User: What chemical problem does this site pose? The target is a relaxase/mobilization nuclease domain-containing protein from Limimaricola cinnabarinus, possibly a single domain of it, and the binder is a nanobody.

Target: MRAHNREVGDARQLTGYMYKSGAEPLGGSLYWRGRDDLTARLVRLGGGRPFLHITLSLPEGTRASDSVALRMIATELSHRGVDPHAIPWAAVRHTDRTCDHVHVGLTQATFLGRPVDLNLTCAQSHANDRKLRAIF

Starting nanobody: QVQLVESGGALVQPGGSLRLSCAASGFTISNAILRWYRQAPGKEREWVAGMSKIIGGSSYEDSVKGRFTISRDDARNTVYLQMNSLKPEDTAVYYCNVMTRDDYWGQGTQVTVSS

A model of the two together, with the target as the first chain:
Amino acid sequence: MRAHNREVGDARQLTGYMYKSGAEPLGGSLYWRGRDDLTARLVRLGGGRPFLHITLSLPEGTRASDSVALRMIATELSHRGVDPHAIPWAAVRHTDRTCDHVHVGLTQATFLGRPVDLNLTCAQSHANDRKLRAIF
Amino acid sequence: QVQLVESGGALVQPGGSLRLSCAASGFTISNAILRWYRQAPGKEREWVAGMSKIIGGSSYEDSVKGRFTISRDDARNTVYLQMNSLKPEDTAVYYCNVMTRDDYWGQGTQVTVSS
Repeated sequence: MRAHNREVGDARQLTGYMYKSGAEPLGGSLYWRGRDDLTARLVRLGGGRPFLHITLSLPEGTRASDSVALRMIATELSHRGVDPHAIPWAAVRHTDRTCDHVHVGLTQATFLGRPVDLNLTCAQSHANDRKLRAIF
Repeated sequence: QVQLVESGGALVQPGGSLRLSCAASGFTISNAILRWYRQAPGKEREWVAGMSKIIGGSSYEDSVKGRFTISRDDARNTVYLQMNSLKPEDTAVYYCNVMTRDDYWGQGTQVTVSS
């Protein structure tokens, strides 16, 4: 699975990336109705911190059910140290001419608004590369 | 009218077990995201466990992994938290949280672990 990760400071910009090119809502730890509702939920849950945008290319043959795709994404997030039930995230599916790929938007806060530093603090600067891109 | 009612909180000795229940009415939990939280006296509410059919699997806060199990009974429309090997630091009010299109909370149930 190939990934591209970035921080996004604005929820509207994040959902703009996610909904580009006719995205199909997939799901996540959030429920939402359309781009505007997702944007509002991310603003509410974001805790004033930057959002994370992850683009994942799914393995060939993953055009099965939405539930299978969501479980694969949740497993991948777990492998990257993201608790898929504790942290707000949403995924949309893009089906272009080559393969399925998904856009995942996450907050850097729990559902209770407590900060989560997925890029790790400066106190851990002597540790190995802990940036979101390396961990996600 | 939507309602979540937790039950099963009690006083229990260290090392004991307890099963919390969260009965939902006014909506079906089958497609909801299910969570348990707790709040100890003088502390912030913290996430304990979560599950959903949509994401699959279950997740636990590190301090309860291996001791607590979240589960569901869709026929009874109820969420459970099985708590084993209880410790004094597990003393808290436990809250059921169920997220659908809306975010629902119960009133909480008190768990006290004391000798």

Model: The site is made largely of loops, where aromatic and aliphatic side chains lie among charged groups and exposed backbone. A binder has to cover the greasy parts while giving the polar ones partners to replace the water it displaces. The structures and binding outcomes here may be plausible, but all are computed rather than measured. Numbering is sequential along each chain and follows no antibody scheme.

User: The first step combines I55L in CDR2 with T100R in CDR3. How does it fare?

Model: It comes out behind the start in the prediction. Leucine keeps the isoleucine's contacts with target G28, S29, P84, H85 and W89 and adds A74, while residue 100 only grazes target Y31 either way. Binder S52 gains a hydrogen bond to target H85, but binder R35 loses its bond to the backbone of target S29. That loss may matter, though neither substitution can be blamed alone.

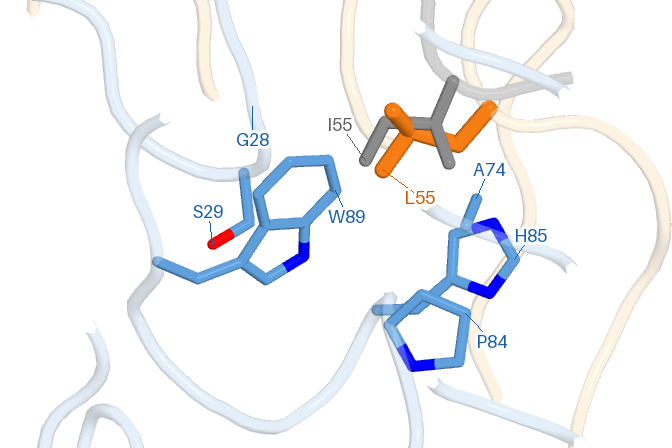
I55L near target G28, S29, A74, P84, H85 and W89, with the old side chain gray, the new one orange and target residues blue. In every panel, a dashed line is a polar contact in that particular model; the text goes by what most predictions agree on, which may be fewer bonds.

User: What about I33L in CDR1 with I55M?

Model: The prediction puts this pair far behind. The original isoleucines rest against target S29, with I33 also meeting target Y31. Both replacements are hydrophobic, so shape may be the difficulty, but the variant cannot be placed reliably enough to tell.

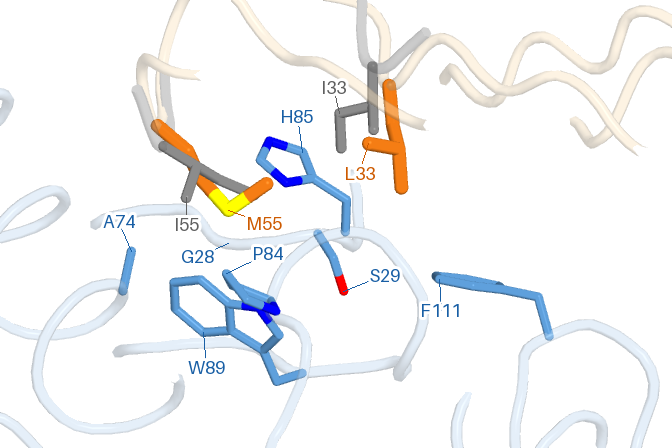
I55M and I33L with target S29, P84, H85, W89 and F111.

User: And I54L, I55M and S58I, all in CDR2?

Model: These also come out far behind in the prediction. Beforehand, binder I54 lies against target Y31, I55 sits by target P84 and W89, and S58 skims target H85. The new contacts are uncertain. I55M is shared with the previous step, which makes it a suspect without isolating it.

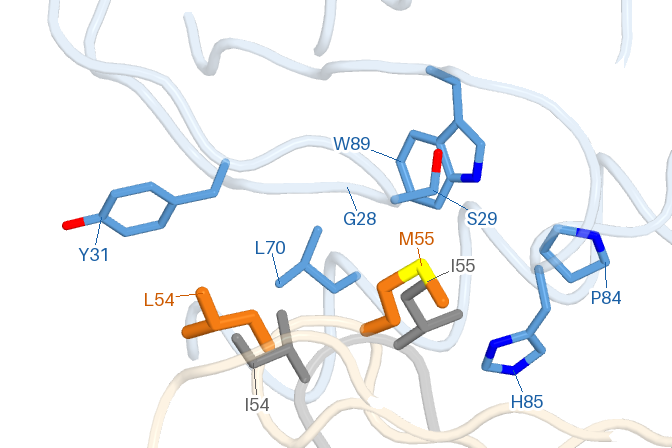
I55M and I54L with target Y31, L70, P84, H85 and W89.

User: What does M51T in CDR2 do alone?

Model: It comes out about level in the prediction, so the start remains the running best. Methionine and threonine both merely brush target H85, suggesting that this side chain contributes little directly.

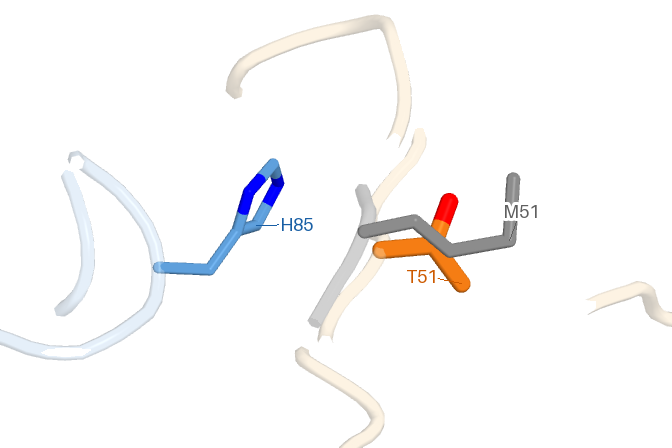
M51T beside target H85.

User: How about L34M in CDR1?

Model: This one falls behind in the prediction. Neither residue holds a steady target contact, yet binder S52 loses its backbone hydrogen bond to target H85, and binder I55 leaves target G28 and S29. The effect is probably indirect, through the seating of the loops.

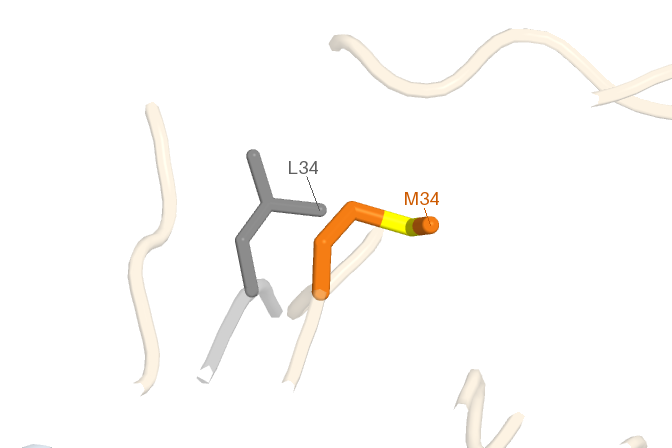
L34M, with no target residue close enough to be drawn.

User: Suppose R35L in CDR1 comes with I54V and S59H in CDR2?

Model: That variant lands far behind in the prediction. Binder R35 originally hydrogen-bonds to the backbone of target S29 and H85 and leans on F111. Binder S59 bonds to target D83 and H85, and I54 covers target Y31. Leucine cannot make arginine's side-chain bonds, and histidine may crowd the serine's space, but there is no dependable pose to confirm either idea.

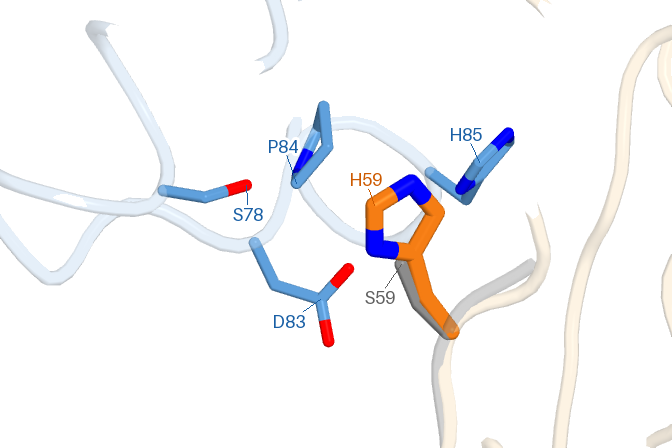
S59H laid onto the earlier design's pose, with target S78, D83, P84 and H85.

User: What happens with M99G in CDR3?

Model: It comes out behind in the prediction. Methionine nestles against target L30 and F111, whereas the glycine variant's placement is unresolved. Removing the side chain presumably uncovers that hydrophobic patch and may loosen the loop.

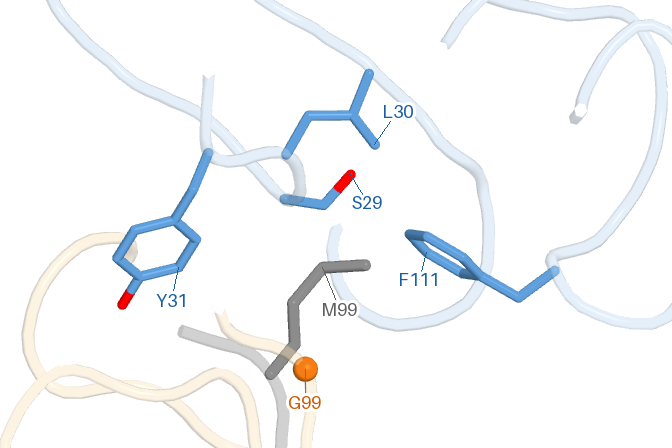
M99G with target S29, L30, Y31 and F111.

User: And G56T in CDR2?

Model: The prediction places it behind. Glycine hardly reaches target R71 and H85, while threonine hydrogen-bonds to R71. Elsewhere, however, binder framework residue W105 loses contact with target L112. A new local bond may thus come at the price of a poorer overall fit.

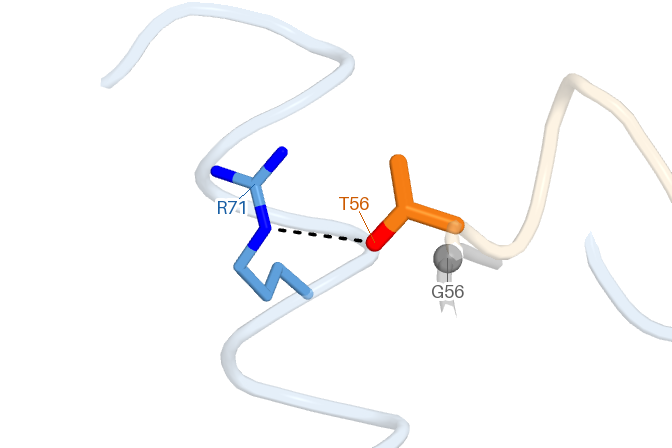
G56T beside target R71.

User: How does I33V fare with G50E and G56R in CDR2?

Model: Together they fall far behind in the prediction, and no trustworthy arrangement emerges. Valine shortens the side chain that met target S29 and Y31. Both glycines lay at the edge of target H85, where long charged replacements might not fit, although the individual effects are inseparable.

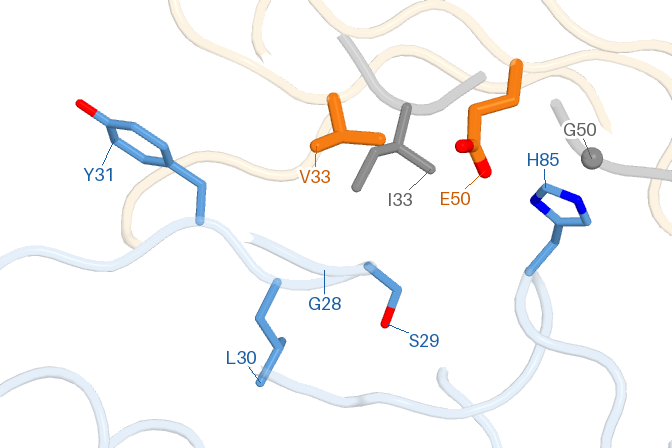
I33V and G50E with target G28, S29, L30, Y31 and H85.

User: What about N31D in CDR1, with I54P and S58T?

Model: This set comes out behind in the prediction, leaving the start as the running best. Binder N31 has a backbone hydrogen bond to target Y31, while aspartate makes no lasting contact. Proline at 54 also gives up target Y31 and only skims L70. Residue 58 stays marginal to target H85. Disengaging from the tyrosine is a plausible cost.

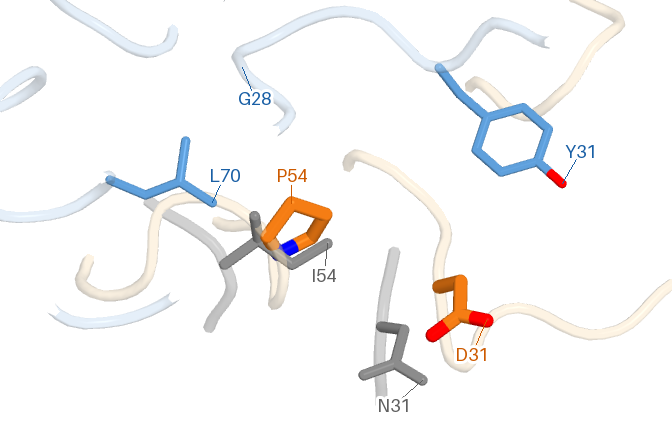
I54P and N31D with target G28, Y31 and L70.

User: What do L34M, G50S and T100L do together?

Model: They come out ahead in the prediction, and all are carried into the new running best. Serine at 50 presses against target H85, which glycine scarcely touched, and the backbone of binder G56 gains a hydrogen bond to that histidine. L100 lightly touches target R41 as well as Y31, and M34 still has no steady contact.

In exchange, binder W47 leaves target D83, binder I55 leaves target S29, and binder S52 loses its backbone bond to target H85. A small side chain filling space beside the histidine could explain the gain, but none of the substitutions is isolated as its cause. L34M, unfavorable alone, may simply be tolerated here.

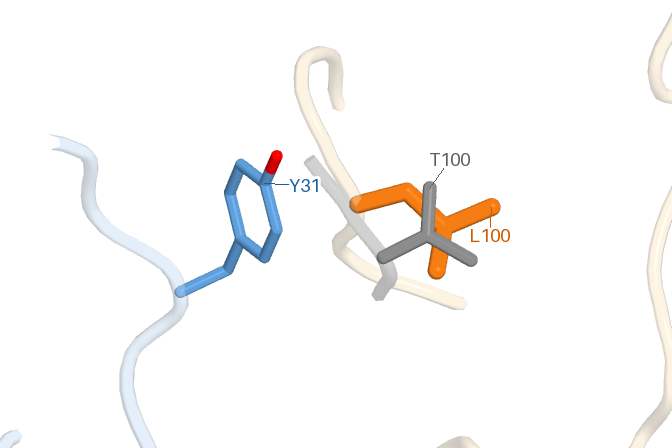
T100L beside target Y31.

User: On that background, what does K53R in CDR2 do?

Model: The prediction is essentially unchanged, so lysine stays. K53 makes a backbone hydrogen bond to target R71, which arginine only grazes. The positive charge is conserved, but the contacts do not explain why losing the bond costs so little.

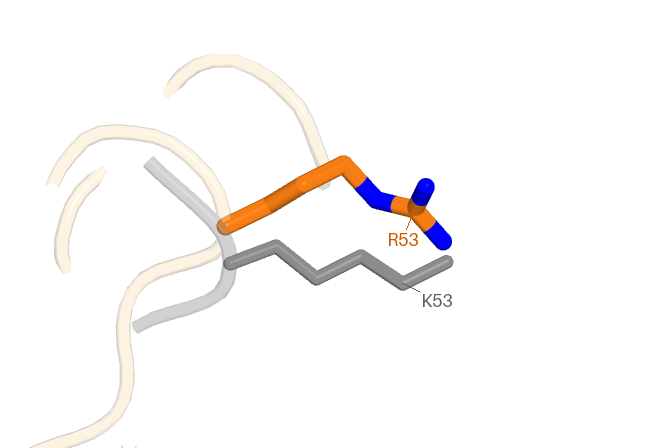
K53R, with no target residue within drawing range.

User: What if M51T and I55L are combined?

Model: The pair comes out ahead in the prediction and joins the running best. Residue 51 still only brushes target H85, and leucine meets the same target residues as isoleucine: G28, P84, H85 and W89. Nearby, binder S52 and S59 gain hydrogen bonds to target H85, while binder R101 stops resting against target R33.

CDR2 may be settling more snugly around the histidine. Since M51T was level alone and I55L was behind alongside T100R, the benefit appears to depend on the pairing or the background.

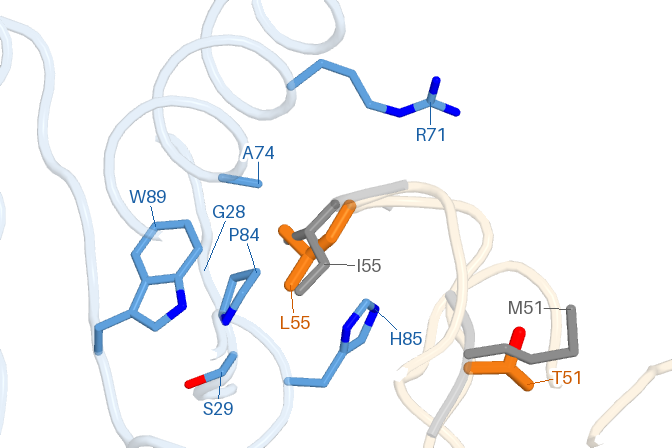
I55L and M51T with target G28, A74, P84, H85 and W89.

User: How does R35M fare?

Model: It drops far behind in the prediction, so arginine stays. R35 hydrogen-bonds to the backbone of target H85 and lies against F111, while the methionine variant has no reliable placement. Methionine offers a long nonpolar chain but no side-chain hydrogen-bond donor. This single substitution suggests that arginine's polar tip is important.

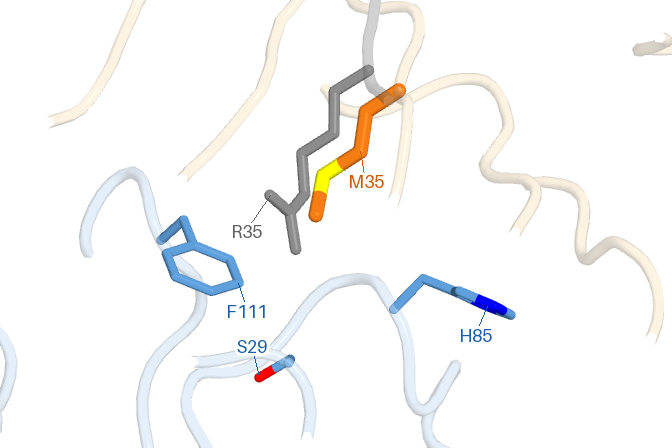
R35M with target S29, H85 and F111.

User: And R101L in CDR3?

Model: It comes out ahead in the prediction and is kept. Arginine sat close to target R33, putting like charges together. Leucine instead fits against target Y31, W32 and R33 and retains the backbone hydrogen bond to target R41. Binder N31 gains a backbone bond to target Y31, and binder L100 settles onto that tyrosine while losing its own backbone bond to target R41. Trading repulsion for nonpolar contact is the likely benefit.

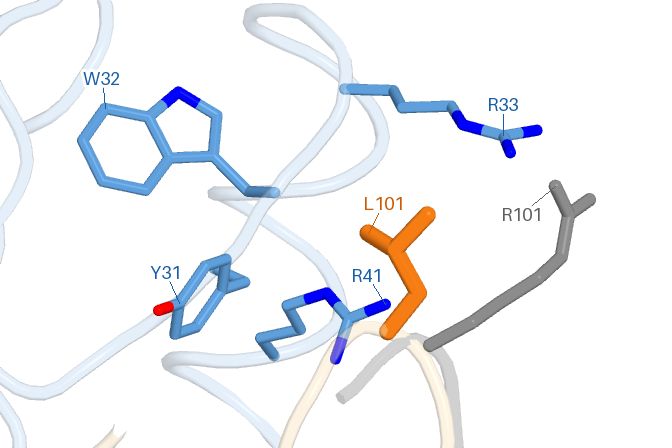
R101L with target Y31, W32, R33 and R41.

User: Which design is best overall?

Model: The one carrying L34M, G50S, M51T, I55L, T100L and R101L. It comes out far ahead of the start in the prediction, with a confidently modelled interface.

Final nanobody: QVQLVESGGALVQPGGSLRLSCAASGFTISNAIMRWYRQAPGKEREWVASTSKILGGSSYEDSVKGRFTISRDDARNTVYLQMNSLKPEDTAVYYCNVMLLDDYWGQGTQVTVSS

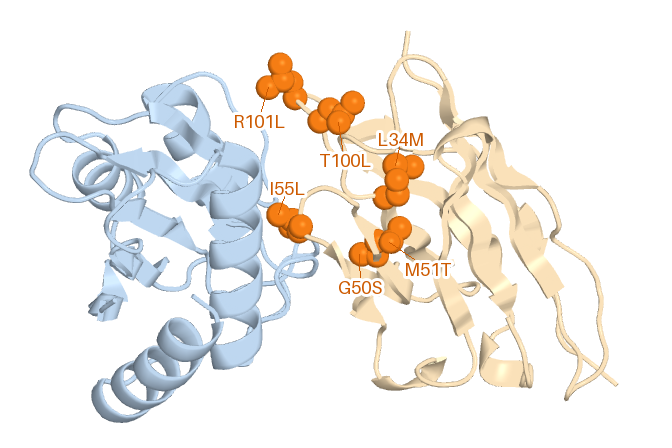
The whole final complex, with the target pale blue, the binder pale orange and side chains that differ from the start as orange spheres.

User: So what does this target want from a binder?

Model: The predictions favor hydrogen bonding around target H85. Binder R35 reaches its backbone, while small residues, S50, S52, G56 and S59, surround it, with S59 also bonding to target D83. The binder backbone at 53 and 54 engages target R71.

Around that polar center, they favor hydrophobic side chains: L55 against target A74, P84 and W89, I33 against target S29, M99 against target F111, and framework Y37 against target L112. Leucines at 100 and 101 cover target Y31, with L101 extending to target W32 and R33.

Single substitutions argue against losing arginine at 35, stripping the side chain from 99, putting threonine at 56, or keeping a positive charge at 101. Evidence against bulky residues at 50 and 59, methionine at 55, or changes to I33 is less direct, because those substitutions appear only in combinations.